User: The target is L-fucose mutarotase from Bacteroidota: MQRFVLTLDLVDDPGLIERYLEAHRNIWPEIPAGIREVGITGMDIYRDGNRLVMIMQMPDSIDCDAAMERLATLPRQAEWEEFVGQFQQCDPGSTSAGKWRQMNRIFELPSPHNTSNNNNNDDHGK

The starting binder is an antibody Fv: VH: QVQLVQSGAEVKKPGASVKVSCKAFGYTFTDHRIHWVRQAPGQGLEWVGWIFPRYGKTNYAQKFQGRVTMTRDTSISTAYMELSRLRSDDTAVYYCARSASENGSLDIWGQGTMVTVSS VL: DIQMTQSPSSVSASVGDRVTIACRASESLMGRLNWYQQRPGKAPQLLIYAKSKLQSGVPSRFSGSGSGTDFTLTINSLQPEDFATYYCQQSVSYPFTFGGGTKLEIK

Folding the sequences together gives this model.
Amino acid sequence: MQRFVLTLDLVDDPGLIERYLEAHRNIWPEIPAGIREVGITGMDIYRDGNRLVMIMQMPDSIDCDAAMERLATLPRQAEWEEFVGQFQQCDPGSTSAGKWRQMNRIFELPSPHNTSNNNNNDDHGK
Amino acid sequence: QVQLVQSGAEVKKPGASVKVSCKAFGYTFTDHRIHWVRQAPGQGLEWVGWIFPRYGKTNYAQKFQGRVTMTRDTSISTAYMELSRLRSDDTAVYYCARSASENGSLDIWGQGTMVTVSS
Amino acid sequence: DIQMTQSPSSVSASVGDRVTIACRASESLMGRLNWYQQRPGKAPQLLIYAKSKLQSGVPSRFSGSGSGTDFTLTINSLQPEDFATYYCQQSVSYPFTFGGGTKLEIK
């Protein structure tokens, strides 16, 4: 399981922020469909003020770069990125792959299960 | 023609400050982040940080946090980088560069400004 | 911080040769790997962005490839003007970091 923790700033305007939130409450059905099609198995977006944090998950067998490139070609994905771009601090013509910045992980809790001579790949705590 | 033009070379003593300017031509200044990258003599490239002129937002490498200040004047399409409490190992060519778009590539570079810090 | 390791640190080659430069990252870059050329006394110039996309005006003899943590710049049919230092750079997380550079010398 690969996990990516990404960040993006919204334009710091309460009206635009609210419209961004509403767009996700009534998300175009093509958007999650495309996300699932390329092999993304989890995606959560959190907000603190104008800062967003996305947690995205996919199997280790998936090349993230290839998945994101393919996602950009799927139905309505480019249209969605142009639409949400008005709410985001991004350059004109930005794509999802370029808008979101990976955050640095500063600590990973060692799994107690890895100290028992068991060789599974546990998700180490936050 | 899209270009970035920087201020001239500076010679400073340790403990002083330097402010380098970067004037943009041929594109909408507020649409792109301006990054600062330095190169010590005979060495590689080191990212200092960026400013997003439209929003005034900055991001600094931790190494420079507390010593660097990036500002801009949108009325004259100019970005600035000020580095304080200079040390001899701050001697470098300082480049400004525009991000090409969202993916952080730097497609237009200024000519560089040599900053020499010597006692 | 994402550590970027380039190899070789220098290479000598003849006009017409194929040259390959490697760049390895300490973490996955999600394809956000850029290549720059710096001629002596000049500012760097963008060659390749998003691991494999050619910047406008860059000759087609340059190409980029790779995925995850491992990336390659290839110069086919080396020309005299390709004498320069080449840098890879990641743009996935802050601070942005560069490889140590590869100096290409023409025999």
């Amino acid at each position: 399981m690969q996990r990516f923790v990404l960040t993006l700033d919204l334009v710091d305007d309460p009206g635009l922020i609210e419209r961004y939130l509403e767009a996700h409450r009534n998300i175009w059905p093509e958007i999650p469909a495309g996300i699932r099609e390329v092999g993304i198995t989890g995606m959560d977006i959190y907000r603190d003020g104008n800062r967003l944090v996305m947690i995205m998950q996919m199997p280790d067998s998936i090349d993230c770069d290839a998945a994101m490139e393919r996602l950009a070609t799927l139905p309505r994905q480019a249209e969605w990125e142009e639409f949400v771009g008005q709410f985001q601090q991004c350059d004109p013509g930005s794509t999802s792959a370029g808008k979101w910045r990976q955050m640095n992980r500063i600590f990973e809790l060692p799994s107690p299960h890895n100290t028992s001579n068991n060789n599974n790949n546990d998700d180490h705590g936050k | 023609q899209v270009q970035l033009v920087q201020s001239g070379a500076e010679v400073k003593k340790p403990g002083a400050s330097v402010k380098v300017s970067c004037k943009a031509f041929g594109y909408t200044f507020t649409d792109h982040r301006i990054h600062w990258v330095r190169q010590a003599p005979g060495q590689g490239l080191e990212w200092v940080g960026w400013i997003f002129p439209r929003y005034g937002k900055t991001n600094y490498a931790q190494k420079f946090q507390g010593r660097v200040t990036m500002t801009r004047d949108t009325s004259i399409s100019t970005a600035y980088m000020e580095l304080s409490r200079l040390r001899s190992d701050d001697t470098a060519v300082y480049y400004c560069a525009r991000s090409a778009s969202e993916n952080g590539s730097l497609d237009i570079w200024g000519q560089g400004t040599m900053v020499t810090v010597s006692s | 911080d994402i550590q970027m390791t380039q190899s070789p640190s220098s290479v000598s080659a003849s006009v017409g040769d194929r040259v390959t430069i490697a760049c390895r990252a300490s973490e996955s870059l999600m394809g956000r790997l850029n290549w720059y050329q710096q001629r002596p006394g000049k500012a760097p110039q963008l060659l390749i962005y998003a691991k494999s996309k050619l910047q406008s005006g860059v000759p087609s003899r340059f190409s980029g490839s790779g995925s995850g943590t491992d990336f390659t710049l290839t110069i086919n049919s080396l020309q005299p003007e390709d004498f320069a230092t080449y840098y890879c750079q990641q743009s996935v997380s802050y601070p942005f970091t560069f490889g140590g550079g590869t100096k290409l010398e023409i025999k």

Where do they meet?

Advisor: Numbering is sequential along each chain; H: and L: mark the binder's heavy and light chains, and unprefixed residues are the target's. The heavy chain covers the Gln89 to Pro92 loop and reaches Asp9. The light chain meets Ala97, the Trp100 to Asn104 loop, Asp65, and a hydrophobic patch of Phe4, Leu6 and Cys64. All structures and binding changes here are computed, with no confirmation by measurement.

User: H:S101K replaces a serine grazing Asp91, and L:Y94F a tyrosine that lies against Arg101 and hydrogen-bonds to it. Does the pair help or harm binding?

Advisor: It is predicted to harm. The lysine rests against Asp91, while L:Phe94 stays against Arg101 without the hydrogen bond. The missing hydroxyl may matter, though neither mutation is isolated.

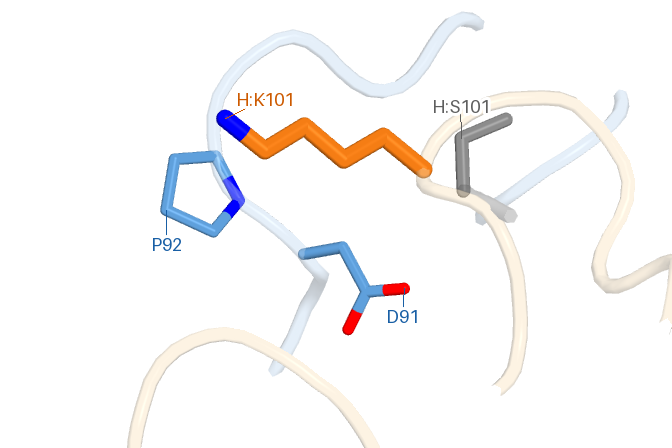
H:S101K near Asp91 and Pro92, with the old side chain gray, the new one orange and target residues blue. Dashes in these pictures mark polar contacts in a single prediction; a bond that most other predictions lack is treated as absent in the text.

User: Would L:Y94W alone, replacing that same partner of Arg101, bind better or worse than the template, our best design so far?

Advisor: Worse, in the prediction. Tryptophan keeps the position's backbone bond to Asn104 and touches Arg101 without bonding to it, while L:Phe96 loses its Arg101 contact. A larger ring apparently cannot replace tyrosine's hydroxyl.

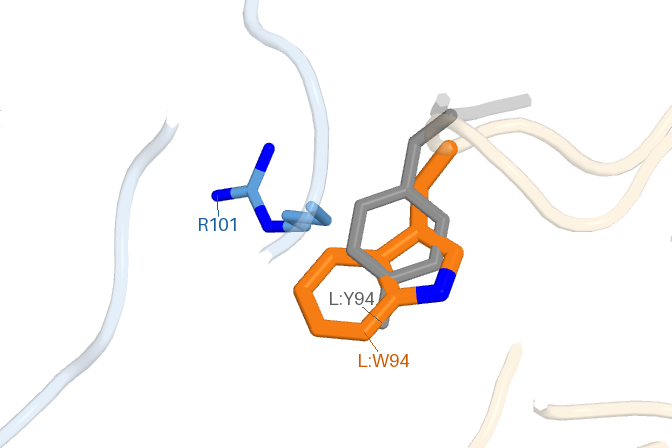
L:Y94W beside Arg101.

User: L:Ser28 only brushes Gln102. Is L:S28Y expected to keep, gain or lose binding?

Advisor: It is expected to lose binding. The tyrosine reaches Phe4, an added contact that does not explain the loss.

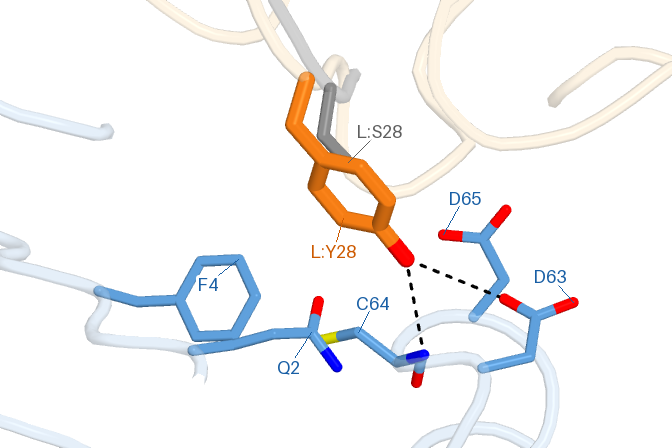
L:S28Y with Gln2, Phe4 and Asp63 to Asp65.

User: H:Glu102 skims Thr95 and Gly98, and L:Phe96 leans on Arg101. Would H:E102K with L:F96Y compromise the hold?

Advisor: Unlikely; the predicted hold stays about the same, so the start remains the template. The lysine's backbone bonds to Thr95, but L:Tyr96 finds no lasting contact and L:Tyr94 loses its Arg101 hydrogen bond. Gains and losses may cancel.

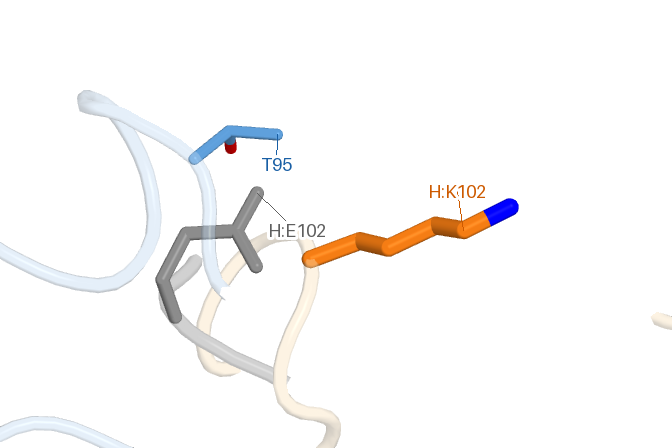
H:E102K beside Thr95, with the old binder laid onto the new pose.

User: H:Phe52 sits against Cys90, and L:Phe96 against Arg101. Tell me plainly whether H:F52Y with L:F96Y helps or harms.

Advisor: It helps predicted binding, and this variant becomes the template. H:Tyr52 contacts Gln89 and Cys90, and hydrogen-bonds to the Cys90 and Asp91 backbones and the Asp91 side chain. L:Tyr96 only grazes Arg101, and H:Glu102 gains a backbone bond with Gly98. The H:Tyr52 hydroxyl plausibly satisfies the loop's exposed polar groups, but the gain belongs to the pair.

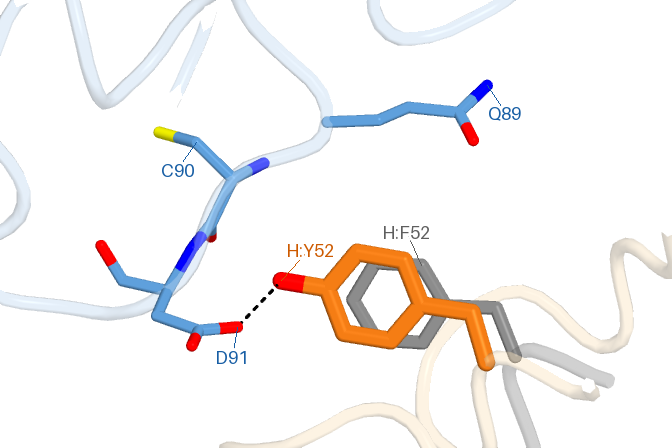
H:F52Y with Gln89, Cys90 and Asp91.

User: H:Glu102 and L:Val92 bond backbone to backbone with Gly98 and Gln102, respectively. Would H:E102N with L:V92T bind better or worse?

Advisor: Better, as modelled, and both mutations join the template. H:Asn102 bonds to the Thr95 backbone, and L:Thr92 keeps the Gln102 bond. L:Met30 now touches Gln102 and L:Ser93 bonds to Asn104, though L:Arg32 no longer rests against Ala97. Small, neutral polar side chains may suit these polar surfaces; their separate shares are unknown.

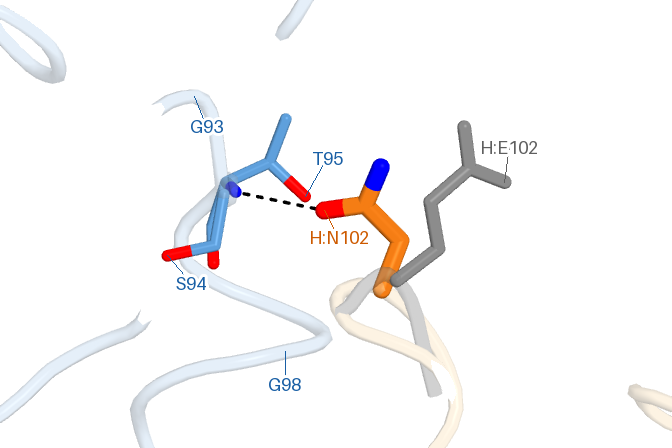
H:E102N with Gly93, Ser94, Thr95 and Gly98.

User: L:Pro95 has no consistent target contact. Should L:P95E keep, gain or lose binding?

Advisor: It is predicted to gain, and becomes the template. The glutamate hydrogen-bonds to Asn104. L:Tyr94 gives up its backbone bond to Asn104 but reaches Thr7 and bonds to the Lys99 backbone, while L:Thr92 adds a bond to Gln102. A carboxylate suits asparagine's amide, and removing proline may let the loop settle differently.

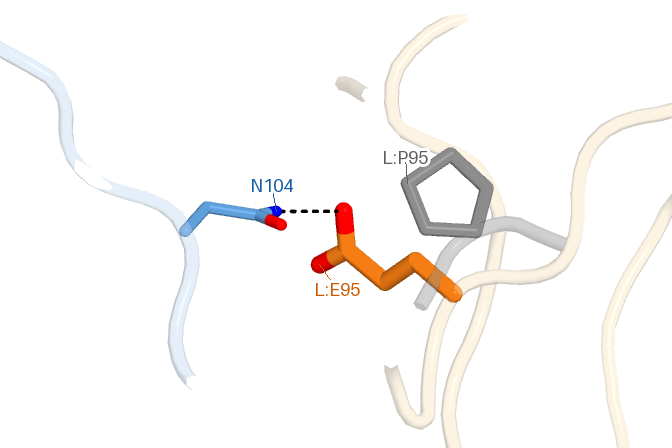
L:P95E beside Asn104.

User: L:Met30 nestles among Phe4, Leu6, Cys64 and Gln102, and the backbone of L:Ser91 bonds to Arg101. Would L:M30H with L:S91Y compromise the hold?

Advisor: Yes, the predicted hold is far weaker. The variant cannot be placed reliably, so its contacts are unknown. Histidine may be too polar for the patch, or tyrosine too bulky for serine's place.

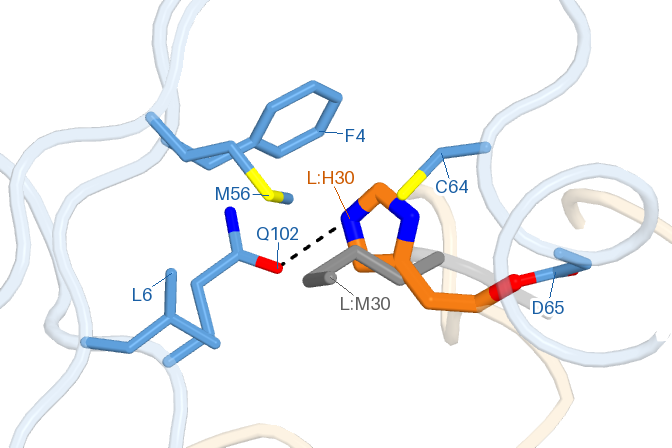
L:M30H with Phe4, Leu6, Met56, Cys64, Asp65 and Gln102.

User: H:His32 makes only glancing contact with Asp91. Does H:H32Y help or harm?

Advisor: It harms predicted binding greatly. Tyrosine likewise just grazes Asp91, but H:Tyr52 loses its Gln89 contact and H:Tyr55 its bonds to the Gln88 and Cys90 backbones. The larger ring may disturb the neighboring binder loop.

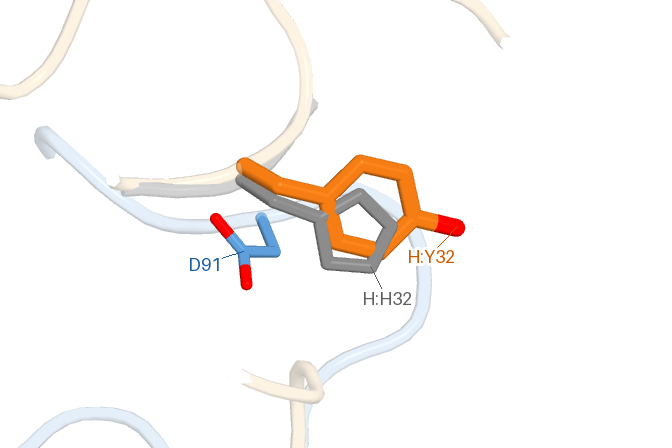
H:H32Y beside Asp91.

User: H:Tyr55 makes those bonds and touches Gln89; H:Lys57 forms a salt bridge with Asp9, near Arg51. Would H:Y55Q with H:K57R bind better or worse?

Advisor: Far worse, by prediction, with no dependable structure to read. Glutamine removes the aromatic ring, and arginine puts a bulkier positive group near Arg51; either could be responsible.

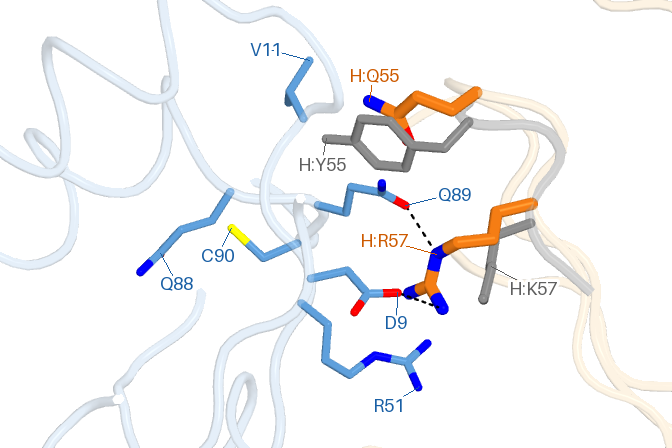
H:Y55Q and H:K57R with Asp9, Val11, Arg51 and Gln88 to Cys90.

User: H:Arg54 lightly touches Cys90 and Pro92, and L:Met30 covers the hydrophobic patch. Is H:R54T with L:M30L expected to keep, gain or lose binding?

Advisor: A large loss is expected. Threonine makes no lasting contact, and leucine keeps Phe4, Cys64 and Gln102 but misses Leu6. Despite added contacts with Asp91 and Thr95, H:Tyr55 and L:Tyr94 lose their bonds to the target backbone. Branched leucine may lack methionine's reach, or H:Arg54 may support its own loop.

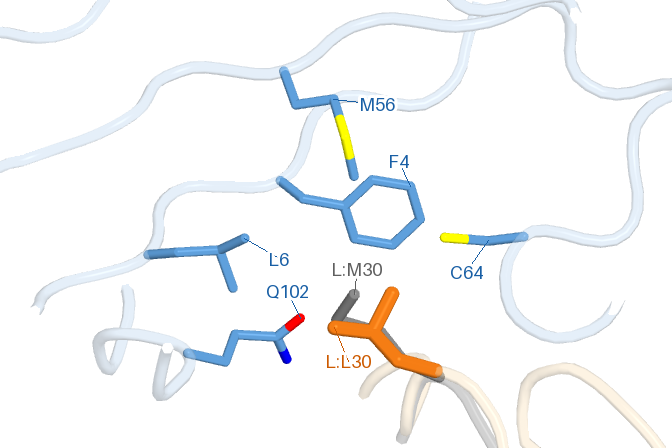
L:M30L with Phe4, Leu6, Met56, Cys64 and Gln102.

User: H:Asn102 bonds to the Thr95 backbone, and L:Thr92 bonds to Gln102 through backbone and side chain. Would H:N102K with L:T92V compromise the hold?

Advisor: Yes, severely, as computed. Lysine merely skims Thr95 and its neighbors, valine lacks the side-chain bond to Gln102, and H:Tyr55 again loses its bonds to the target backbone. Both residues appear in the earlier variant that matches the start, so the loss probably reflects what asparagine and threonine contribute in this template.

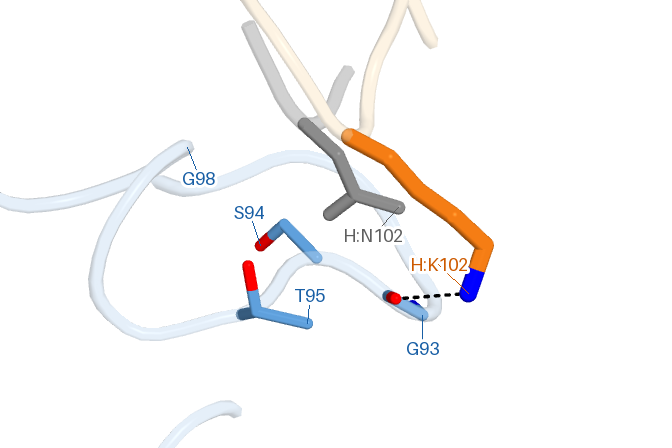
H:N102K with Gly93, Ser94, Thr95 and Gly98.

User: L:Ser91 bonds through its backbone to Arg101, and L:Glu95 bonds to Asn104. Does L:S91L with L:E95Q help or harm?

Advisor: It sharply harms predicted binding and leaves the placement uncertain. Both variants that enlarge L:Ser91 fare badly, suggesting little room there, but each carries another mutation, and losing glutamate's charge could also matter.

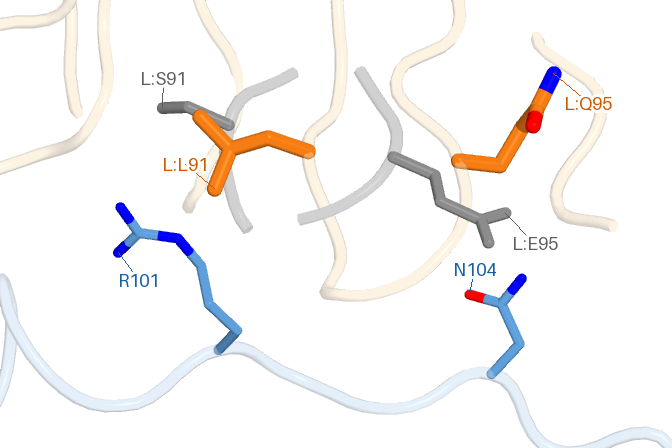
L:S91L and L:E95Q with Arg101 and Asn104.

User: The backbone of L:Ser28 now bonds to Gln102, and L:Met30 touches that residue and the hydrophobic patch. Would L:S28N with L:M30R bind better or worse?

Advisor: Far worse in the prediction, which yields no trustworthy contacts. Placing a charge against Phe4 and Leu6 is plausibly costly, though the asparagine may contribute.

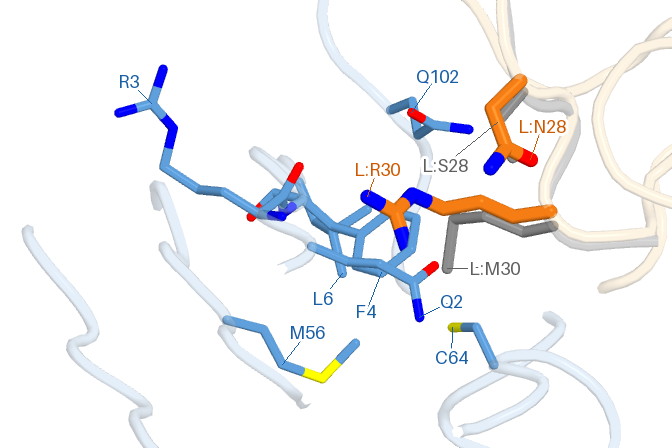
L:S28N and L:M30R laid onto the template's pose, near Phe4, Leu6, Cys64 and Gln102.

User: Which design is best overall?

Advisor: The one carrying H:F52Y, H:E102N, L:V92T, L:P95E and L:F96Y. Its interface is modelled with confidence, and it is predicted to bind far better than the start: VH: QVQLVQSGAEVKKPGASVKVSCKAFGYTFTDHRIHWVRQAPGQGLEWVGWIYPRYGKTNYAQKFQGRVTMTRDTSISTAYMELSRLRSDDTAVYYCARSASNNGSLDIWGQGTMVTVSS VL: DIQMTQSPSSVSASVGDRVTIACRASESLMGRLNWYQQRPGKAPQLLIYAKSKLQSGVPSRFSGSGSGTDFTLTINSLQPEDFATYYCQQSTSYEYTFGGGTKLEIK

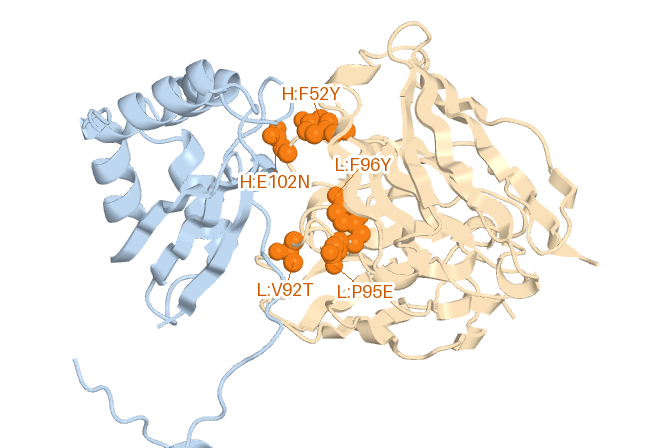
The final complex, with the target pale blue, the binder pale orange and side chains that differ from the start as orange spheres.

User: What does this target want from a binder?

Advisor: The predictions favor hydrogen bonds along its loops. On the heavy chain, that means the rings and hydroxyls of H:Tyr52 and H:Tyr55 against Gln88 to Asp91, and the short amide of H:Asn102 at Thr95. On the light chain, they favor the L:Thr92 hydroxyl at Gln102, L:Tyr94 and L:Tyr96 around Arg101, and the L:Glu95 carboxylate at Asn104, the only gain traced to a single mutation.

The favored design also keeps flexible, nonpolar L:Met30 on the hydrophobic patch and L:Arg32 bonded to the Ala97 and Trp100 backbones. Lysines meet the acidic residues: H:Lys57 at Asp9, L:Lys51 at Asp63 and Asp65, and L:Lys53 at Glu69.

The predictions disfavor tryptophan in place of L:Tyr94, and tyrosine in place of L:Ser28 or H:His32, however marginal those last positions look. With less certainty, because the mutations come in pairs, they also argue against enlarging L:Ser91 or replacing L:Met30, H:Arg54, H:Tyr55 or H:Lys57.